The target was the mercuric resistance operon regulatory protein, a MerR family transcriptional regulator from Pseudomonadota: MPAIAPATIDGLSQLADIDVDTIVKYEGLGLMPKPRLRSGRRTSTPYHQEHLDRLNFIRRALALGFSLEAVADLLGVRGGMRTCGDIYLIANRQLEEIRQRIAHLQQIEQQLAPLVEACPRIGDARGCPIWQALQEHPKQA

The starting design was a 64-residue minibinder: SSEFFKRIARRSRKKYKKQIKAIKKEIKDIKKSGKTDDAASERLYDLTEDVAYLELSVSALANV

The predicted pose of the binder on its target:
Amino acid sequence: MPAIAPATIDGLSQLADIDVDTIVKYEGLGLMPKPRLRSGRRTSTPYHQEHLDRLNFIRRALALGFSLEAVADLLGVRGGMRTCGDIYLIANRQLEEIRQRIAHLQQIEQQLAPLVEACPRIGDARGCPIWQALQEHPKQA
Amino acid sequence: SSEFFKRIARRSRKKYKKQIKAIKKEIKDIKKSGKTDDAASERLYDLTEDVAYLELSVSALANV
């Protein structure tokens, strides 16, 4: 059993491994389930498993590279019930962005690899093909 | 970089600042009343906790 329950914000923070400031920010941005009221007090509202599940959801989505705005879209913060088709469109956009980043990194690899292979690894830096390529900017904007 | 979140943060901060002002007035009124029974003490504790949370939220949203 955990030493700290999620009933308090400190307990939630420790179980989710997310700073209190970040959790409070997420609440203010509307990303968290509504707190449960016991006497109409906001700061006395107990936190439960659903809040921990939500924080874990946000953390997992951010780890896959979703923006916080995309997370808000996945959670339906901007309105309406989400369909599986809506979720697919958001995730597919993220997948496409990932593919574009991979392609860009491959282009960088293609540019850098021949410079590294051409480097004699000896002599003055001014004669190094890597250094020369970085010093020369044929198009500067 | 989301203008959407910046708008939400500004709206939330404005709302919370209004709530803070109202709660601080209630705290002041209870203290002026001189009431010290268990109900008054519990209410003061709850209101003080609410202000602390709302002030933290206002601060956390400043950097959105």
């Amino acid at each position: 059993m955990p030493a700290i329950a999620p009933a308090t914000i400190d307990g939630l923070s420790q179980l989710a491994d997310i700073d209190v400031d970040t959790i409070v920010k997420y609440e203010g941005l509307g990303l968290m389930p509504k707190p449960r009221l016991r006497s109409g007090r906001r700061t006395s509202t107990p936190y439960h498993q659903e809040h921990l599940d939500r924080l874990n959801f946000i953390r997992r989505a951010l780890a896959l590279g979703f923006s916080l705005e995309a997370v808000a879209d996945l959670l339906g913060v901007r309105g309406g019930m989400r369909t599986c088709g809506d979720i697919y469109l958001i995730a597919n956009r993220q997948l496409e962005e990932i593919r574009q980043r991979i392609a860009h990194l491959q282009q960088i690899e293609q540019q850098l690899a021949p410079l590294v292979e051409a480097c004699p690894r000896i002599g003055d830096a001014r004669g190094c093909p890597i250094w020369q390529a970085l010093q020369e900017h044929p198009k500067q904007a | 970089s989301s203008e959407f979140f910046k708008r939400i943060a500004r709206r939330s901060r404005k709302k919370y600042k209004k709530q803070i002002k109202a709660i601080k007035k209630e705290i002041k009124d209870i203290k002026k009343s001189g009431k010290t029974d268990d109900a008054a003490s519990e209410r003061l504790y709850d209101l003080t906790e609410d202000v602390a949370y709302l002030e933290l939220s206002v601060s956390a949203l400043a950097n959105v």

The site centered on a helical stretch of the target from V24 to L29, flanked on one side by L68, E69, A72 and R78, and on the other by the segment around R41. The binder laid two helices across it, with F4, F5, I8 and S12 reaching in from the first, and residues including D46, Y53, L56 and L61 from the second.

Every structure and change in binding described here was computed from modelled interfaces, and none was measured. Each mutation was made in the best binder so far, called the working design.

The I23F mutation was predicted to help binding. In the binder's first helix, I23 had made no lasting contact with the target, whereas the larger phenylalanine just grazed target L37 and S39. On the second helix, binder R43 gained a hydrogen bond to the backbone of target S39, and binder D46 and E49 settled against target R38. The benefit may have come as much from this seating as from the ring itself. I23F was kept.

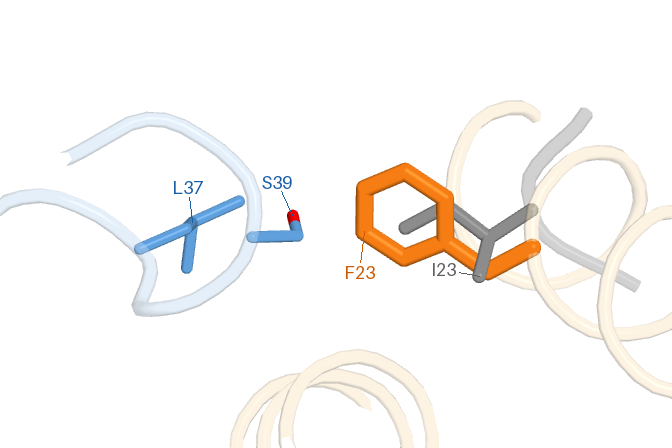
I23F beside target L37 and S39, with the old side chain in gray, the new one in orange and target residues in blue. Dashes in these pictures mark polar contacts in a single prediction; some don't hold up in repeat predictions, and the text doesn't count them.

Carrying S41M, the binder formed a modelled interaction that roughly matched that of the working design. Neither serine nor methionine at this second-helix position engaged the target consistently, so the added hydrophobic surface apparently had nothing to rest on. S41 stayed.

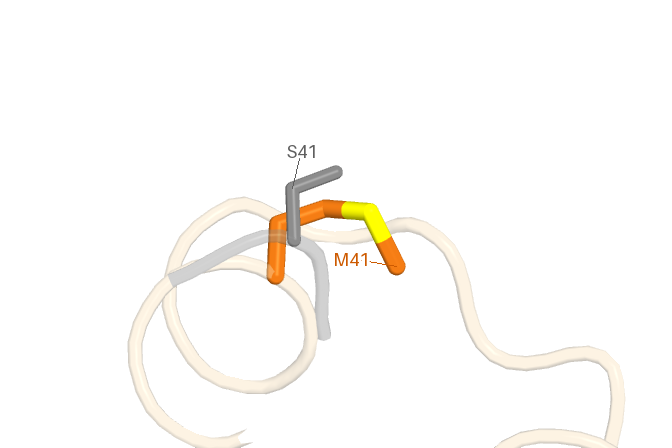
S41M, with no target residue near enough to be drawn.

L54I, when placed in the working design, shifted predicted binding unfavorably and was dropped. L54, on the binder's second helix, had rested against target L37, and isoleucine lost that contact. The two side chains are the same size, but isoleucine branches closer to the backbone, which may have fitted this helical position poorly.

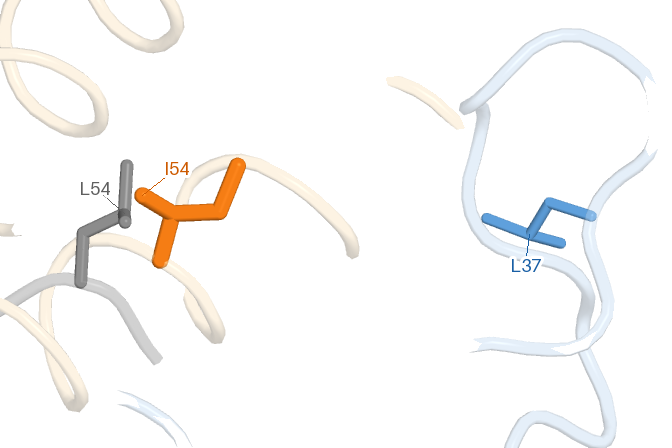
L54I with target L37.

The L56E mutation hurt computed binding and was discarded. Leucine and glutamate both lay against target V24 from the second helix, but glutamate also brought a negative charge close to target D21. Repulsion between the two acids was the likely cost.

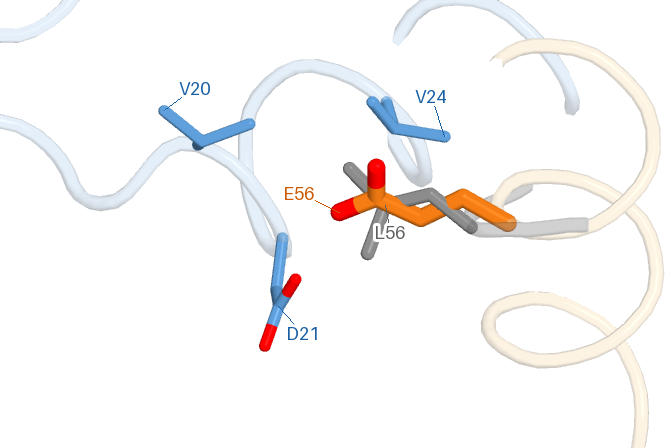
L56E with target V20, D21 and V24.

With Y53F, the predicted interaction was far weaker than that of the working design. Binder Y53, on the second helix, had nestled among target V24, P35 and L37 while hydrogen bonding to target E27. The mutant could not be placed reliably on the target, so its contacts were unknown. Since phenylalanine lacks only the hydroxyl, that group's bond to E27 was probably important. Tyrosine stayed.

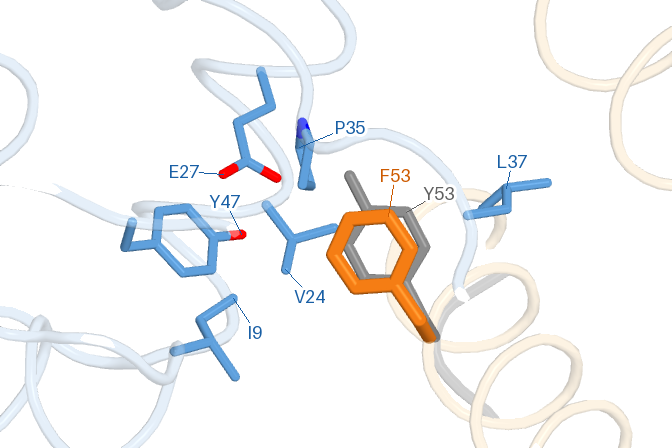
Y53F laid onto the earlier design's pose, with target residues including V24, E27, P35 and L37.

Placing F5W in the working design left predicted binding about where it was. From the first helix, both rings occupied the patch formed by target L29, L31, L68, E69 and A72. There seemed to be room for tryptophan, but it reached no new partners, and F5 was retained.

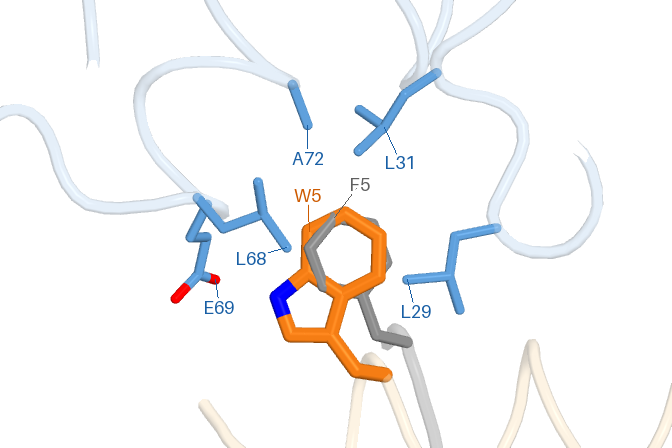
F5W with target L29, L31, L68, E69 and A72.

The Y16W mutation was computed to hurt binding and was set aside. Y16, on the binder's first helix, had hydrogen bonded to target K34, while tryptophan found no stable contact. Elsewhere, binder F4 picked up target V77 and binder V64 let go of target K25. Losing the hydroxyl, which can accept a hydrogen bond from lysine, plausibly contributed to the decline.

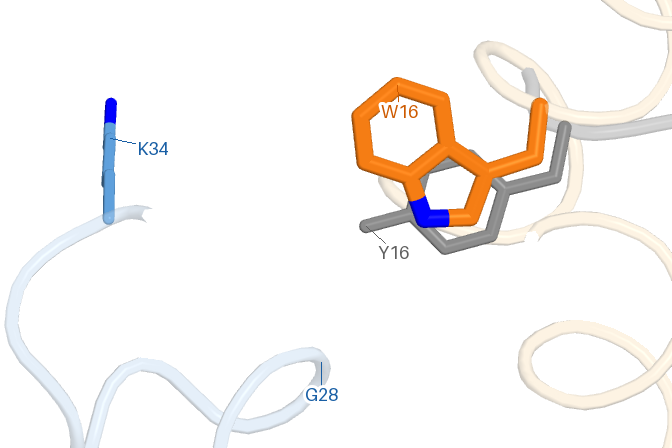
Y16W with target G28 and K34.

The L54A mutant was predicted to bind about as well as the working design, and was not adopted. Alanine gave up the contact with target L37, and binder R43, D46 and E49 lost contacts with target R38 and S39. A new salt bridge between binder D50 and target R42 may have compensated. Because alanine and isoleucine both lost L37 yet fared differently, that loss alone could not explain the L54I result.

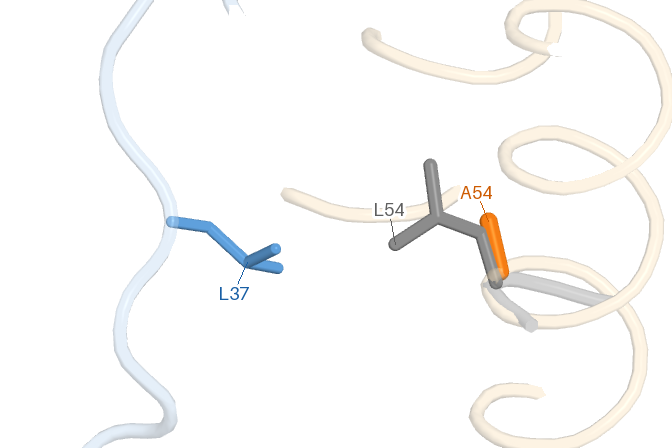
L54A with target L37.

F4V moved computed binding in an unfavorable direction, so F4 stayed. Near the start of the first helix, valine still touched target R78, as phenylalanine had, while binder V64 lost its contact with target K25. A broad aromatic face probably covered the arginine better than a short, branched side chain could.

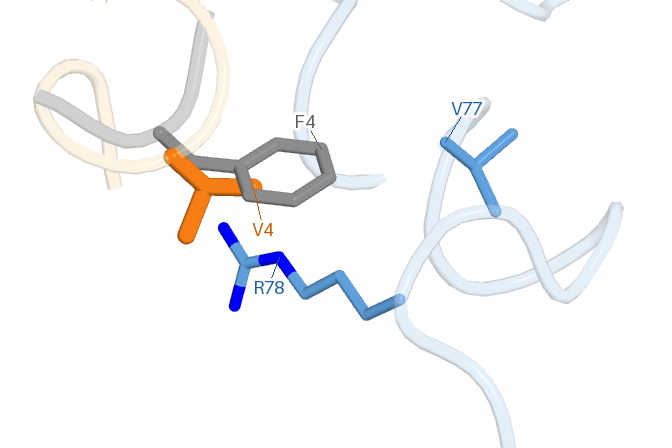
F4V with target V77 and R78.

The A60Y mutation hurt predicted binding and was not kept. Late in the second helix, alanine had sat against target K25, whereas tyrosine lay on target D21 and V24. Binder F4 gained target V77, but binder L56 came away from V24, and binder L61 and V64 from K25. The bulky ring appeared to make its contacts at its neighbors' expense.

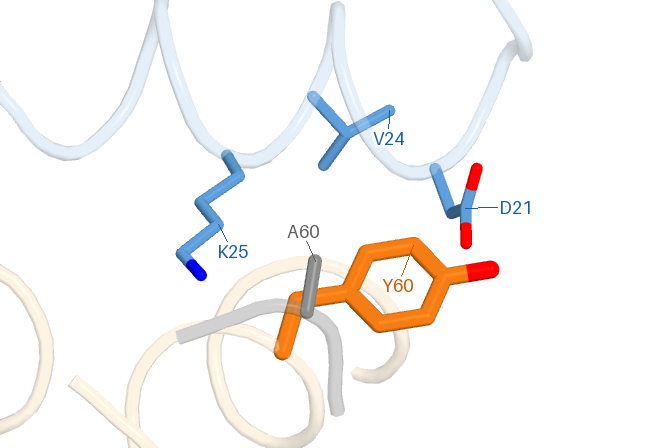
A60Y with target D21, V24 and K25.

Carrying Y53M, the binder had a far weaker modelled interaction than the working design, and the mutation was rejected. No trustworthy arrangement of the complex emerged. Methionine offers neither the flat ring that had met target V24, P35 and L37 nor the hydroxyl that had bonded to target E27. Together with Y53F, this suggested that hydrophobic bulk was not enough here.

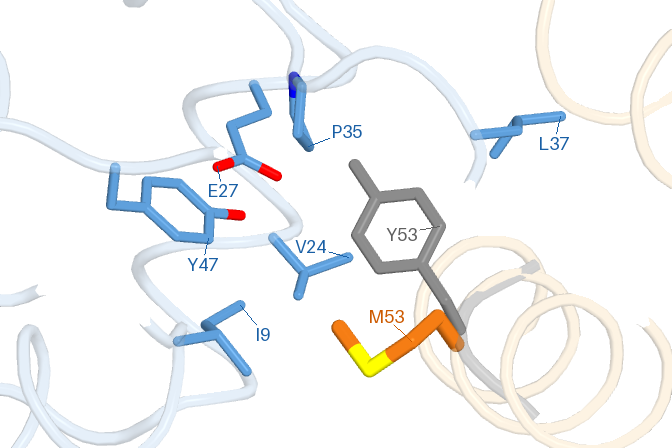
Y53M laid onto the earlier design's pose, with target residues including V24, E27, P35 and L37.

D46E, introduced into the second helix, shifted predicted binding unfavorably and was dropped. Aspartate had fitted against target R38 and S39, but glutamate held on to neither. Binder R43 also lost its hydrogen bond to target S39, and binder E49 and D50 parted from target R38 and L37, respectively. With the charge unchanged, the extra length was the likely problem.

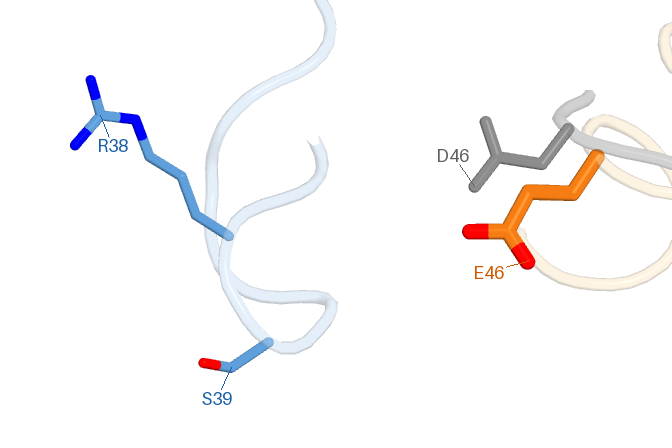
D46E with target R38 and S39.

The I8Q mutation helped computed binding and joined I23F in the working design. Glutamine kept the contact that isoleucine had made from the first helix to target L29, while binder F4 gained target V77 and binder S12 drew against target G28. Glutamine can pack with its carbon stem and leave its polar tip in water, which may have let the helix sit more snugly.

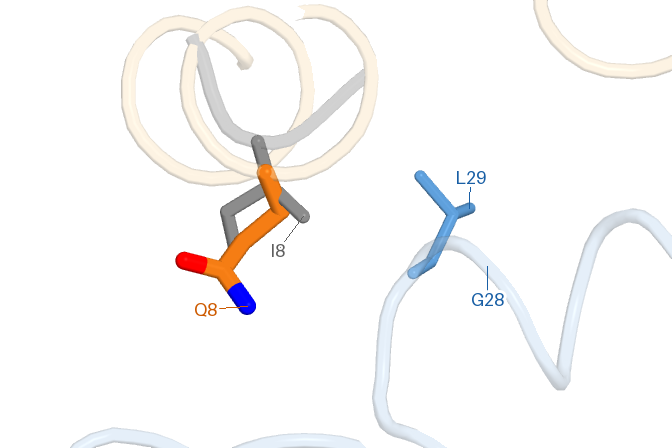
I8Q with target G28 and L29.

With L61K, the binder was predicted to hold the target far more weakly than the working design did. L61, near the end of the binder's second helix, had covered target K25, G28 and L29, and the mutant's position on the target was too uncertain to interpret. Lysine would presumably have put a positive charge into a hydrophobic contact, close to the like charge of K25. Leucine stayed.

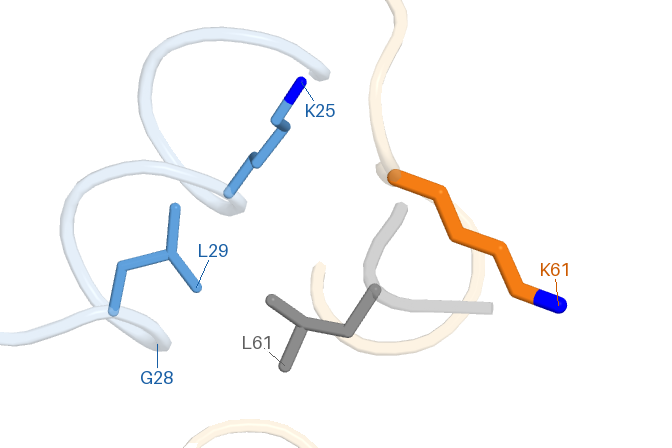
L61K laid onto the earlier design's pose, with target K25, G28 and L29.

K15E, when placed in the working design, shifted predicted binding favorably and was kept. Neither residue at this first-helix position made a persistent target contact, and the only change elsewhere was that binder Y53 lost its packing against target E27, though their hydrogen bond remained. The contacts did not explain the gain. An effect of the reversed charge on the lysine-rich helix was one possibility.

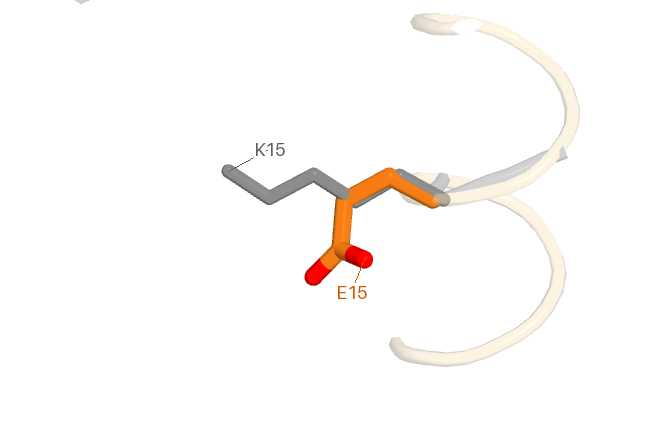
K15E, with no target residue near enough to be drawn.

The S57N mutation was computed to hurt binding severely and was discarded. On the second helix, serine had only brushed target V24. Asparagine pressed against it, while binder F5 lost target L31. These modest changes did not account for so large a drop, although a bigger polar group may have been hard to accommodate there.

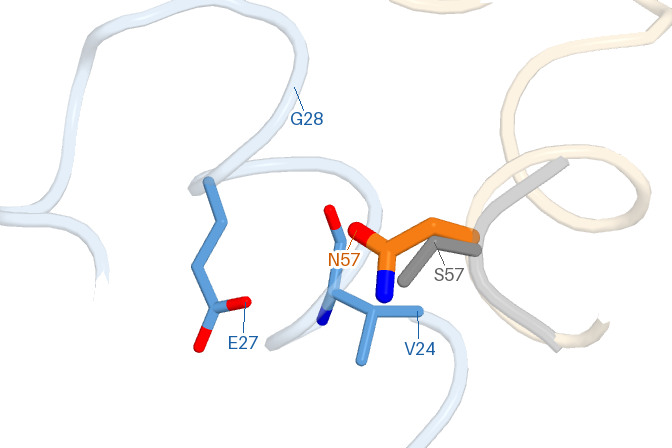
S57N with target V24, E27 and G28.

The best design overall carried I8Q, K15E and I23F. It had a confidently modelled interface and was predicted to bind far better than the starting design.

Its sequence was: SSEFFKRQARRSRKEYKKQIKAFKKEIKDIKKSGKTDDAASERLYDLTEDVAYLELSVSALANV

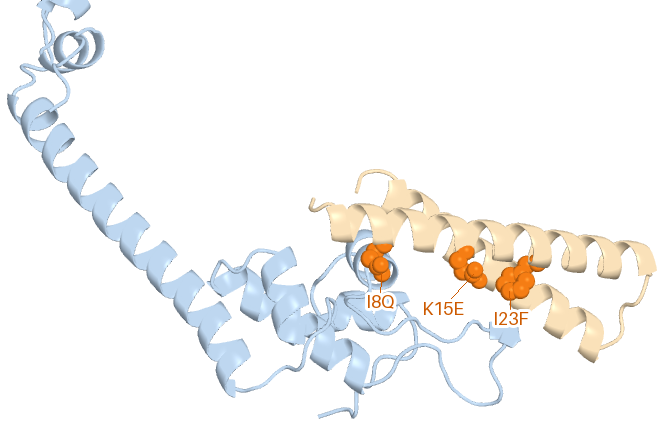
The final complex, with the target in pale blue, the binder in pale orange and the side chains that differ from the start as orange spheres.

The predictions favored a binder anchored by tyrosine at 53, with its ring on target V24, P35 and L37 and its hydroxyl bonded to target E27, and by leucine at 61 over target K25, G28 and L29. On the binder's first helix, they favored phenylalanine at 4 and tyrosine at 16, and accepted either phenylalanine or tryptophan at 5. The predicted gains came from glutamine at 8, phenylalanine at 23 and, without any steady target contact, glutamate at 15.

Along the binder's second helix, the models preferred the shorter acid, aspartate, at 46, leucine or alanine over isoleucine at 54, leucine at 56, and small residues at 57 and 60. They argued against removing the hydroxyl at 53, adding bulk at 57 or 60, and placing a like charge beside target D21 or K25.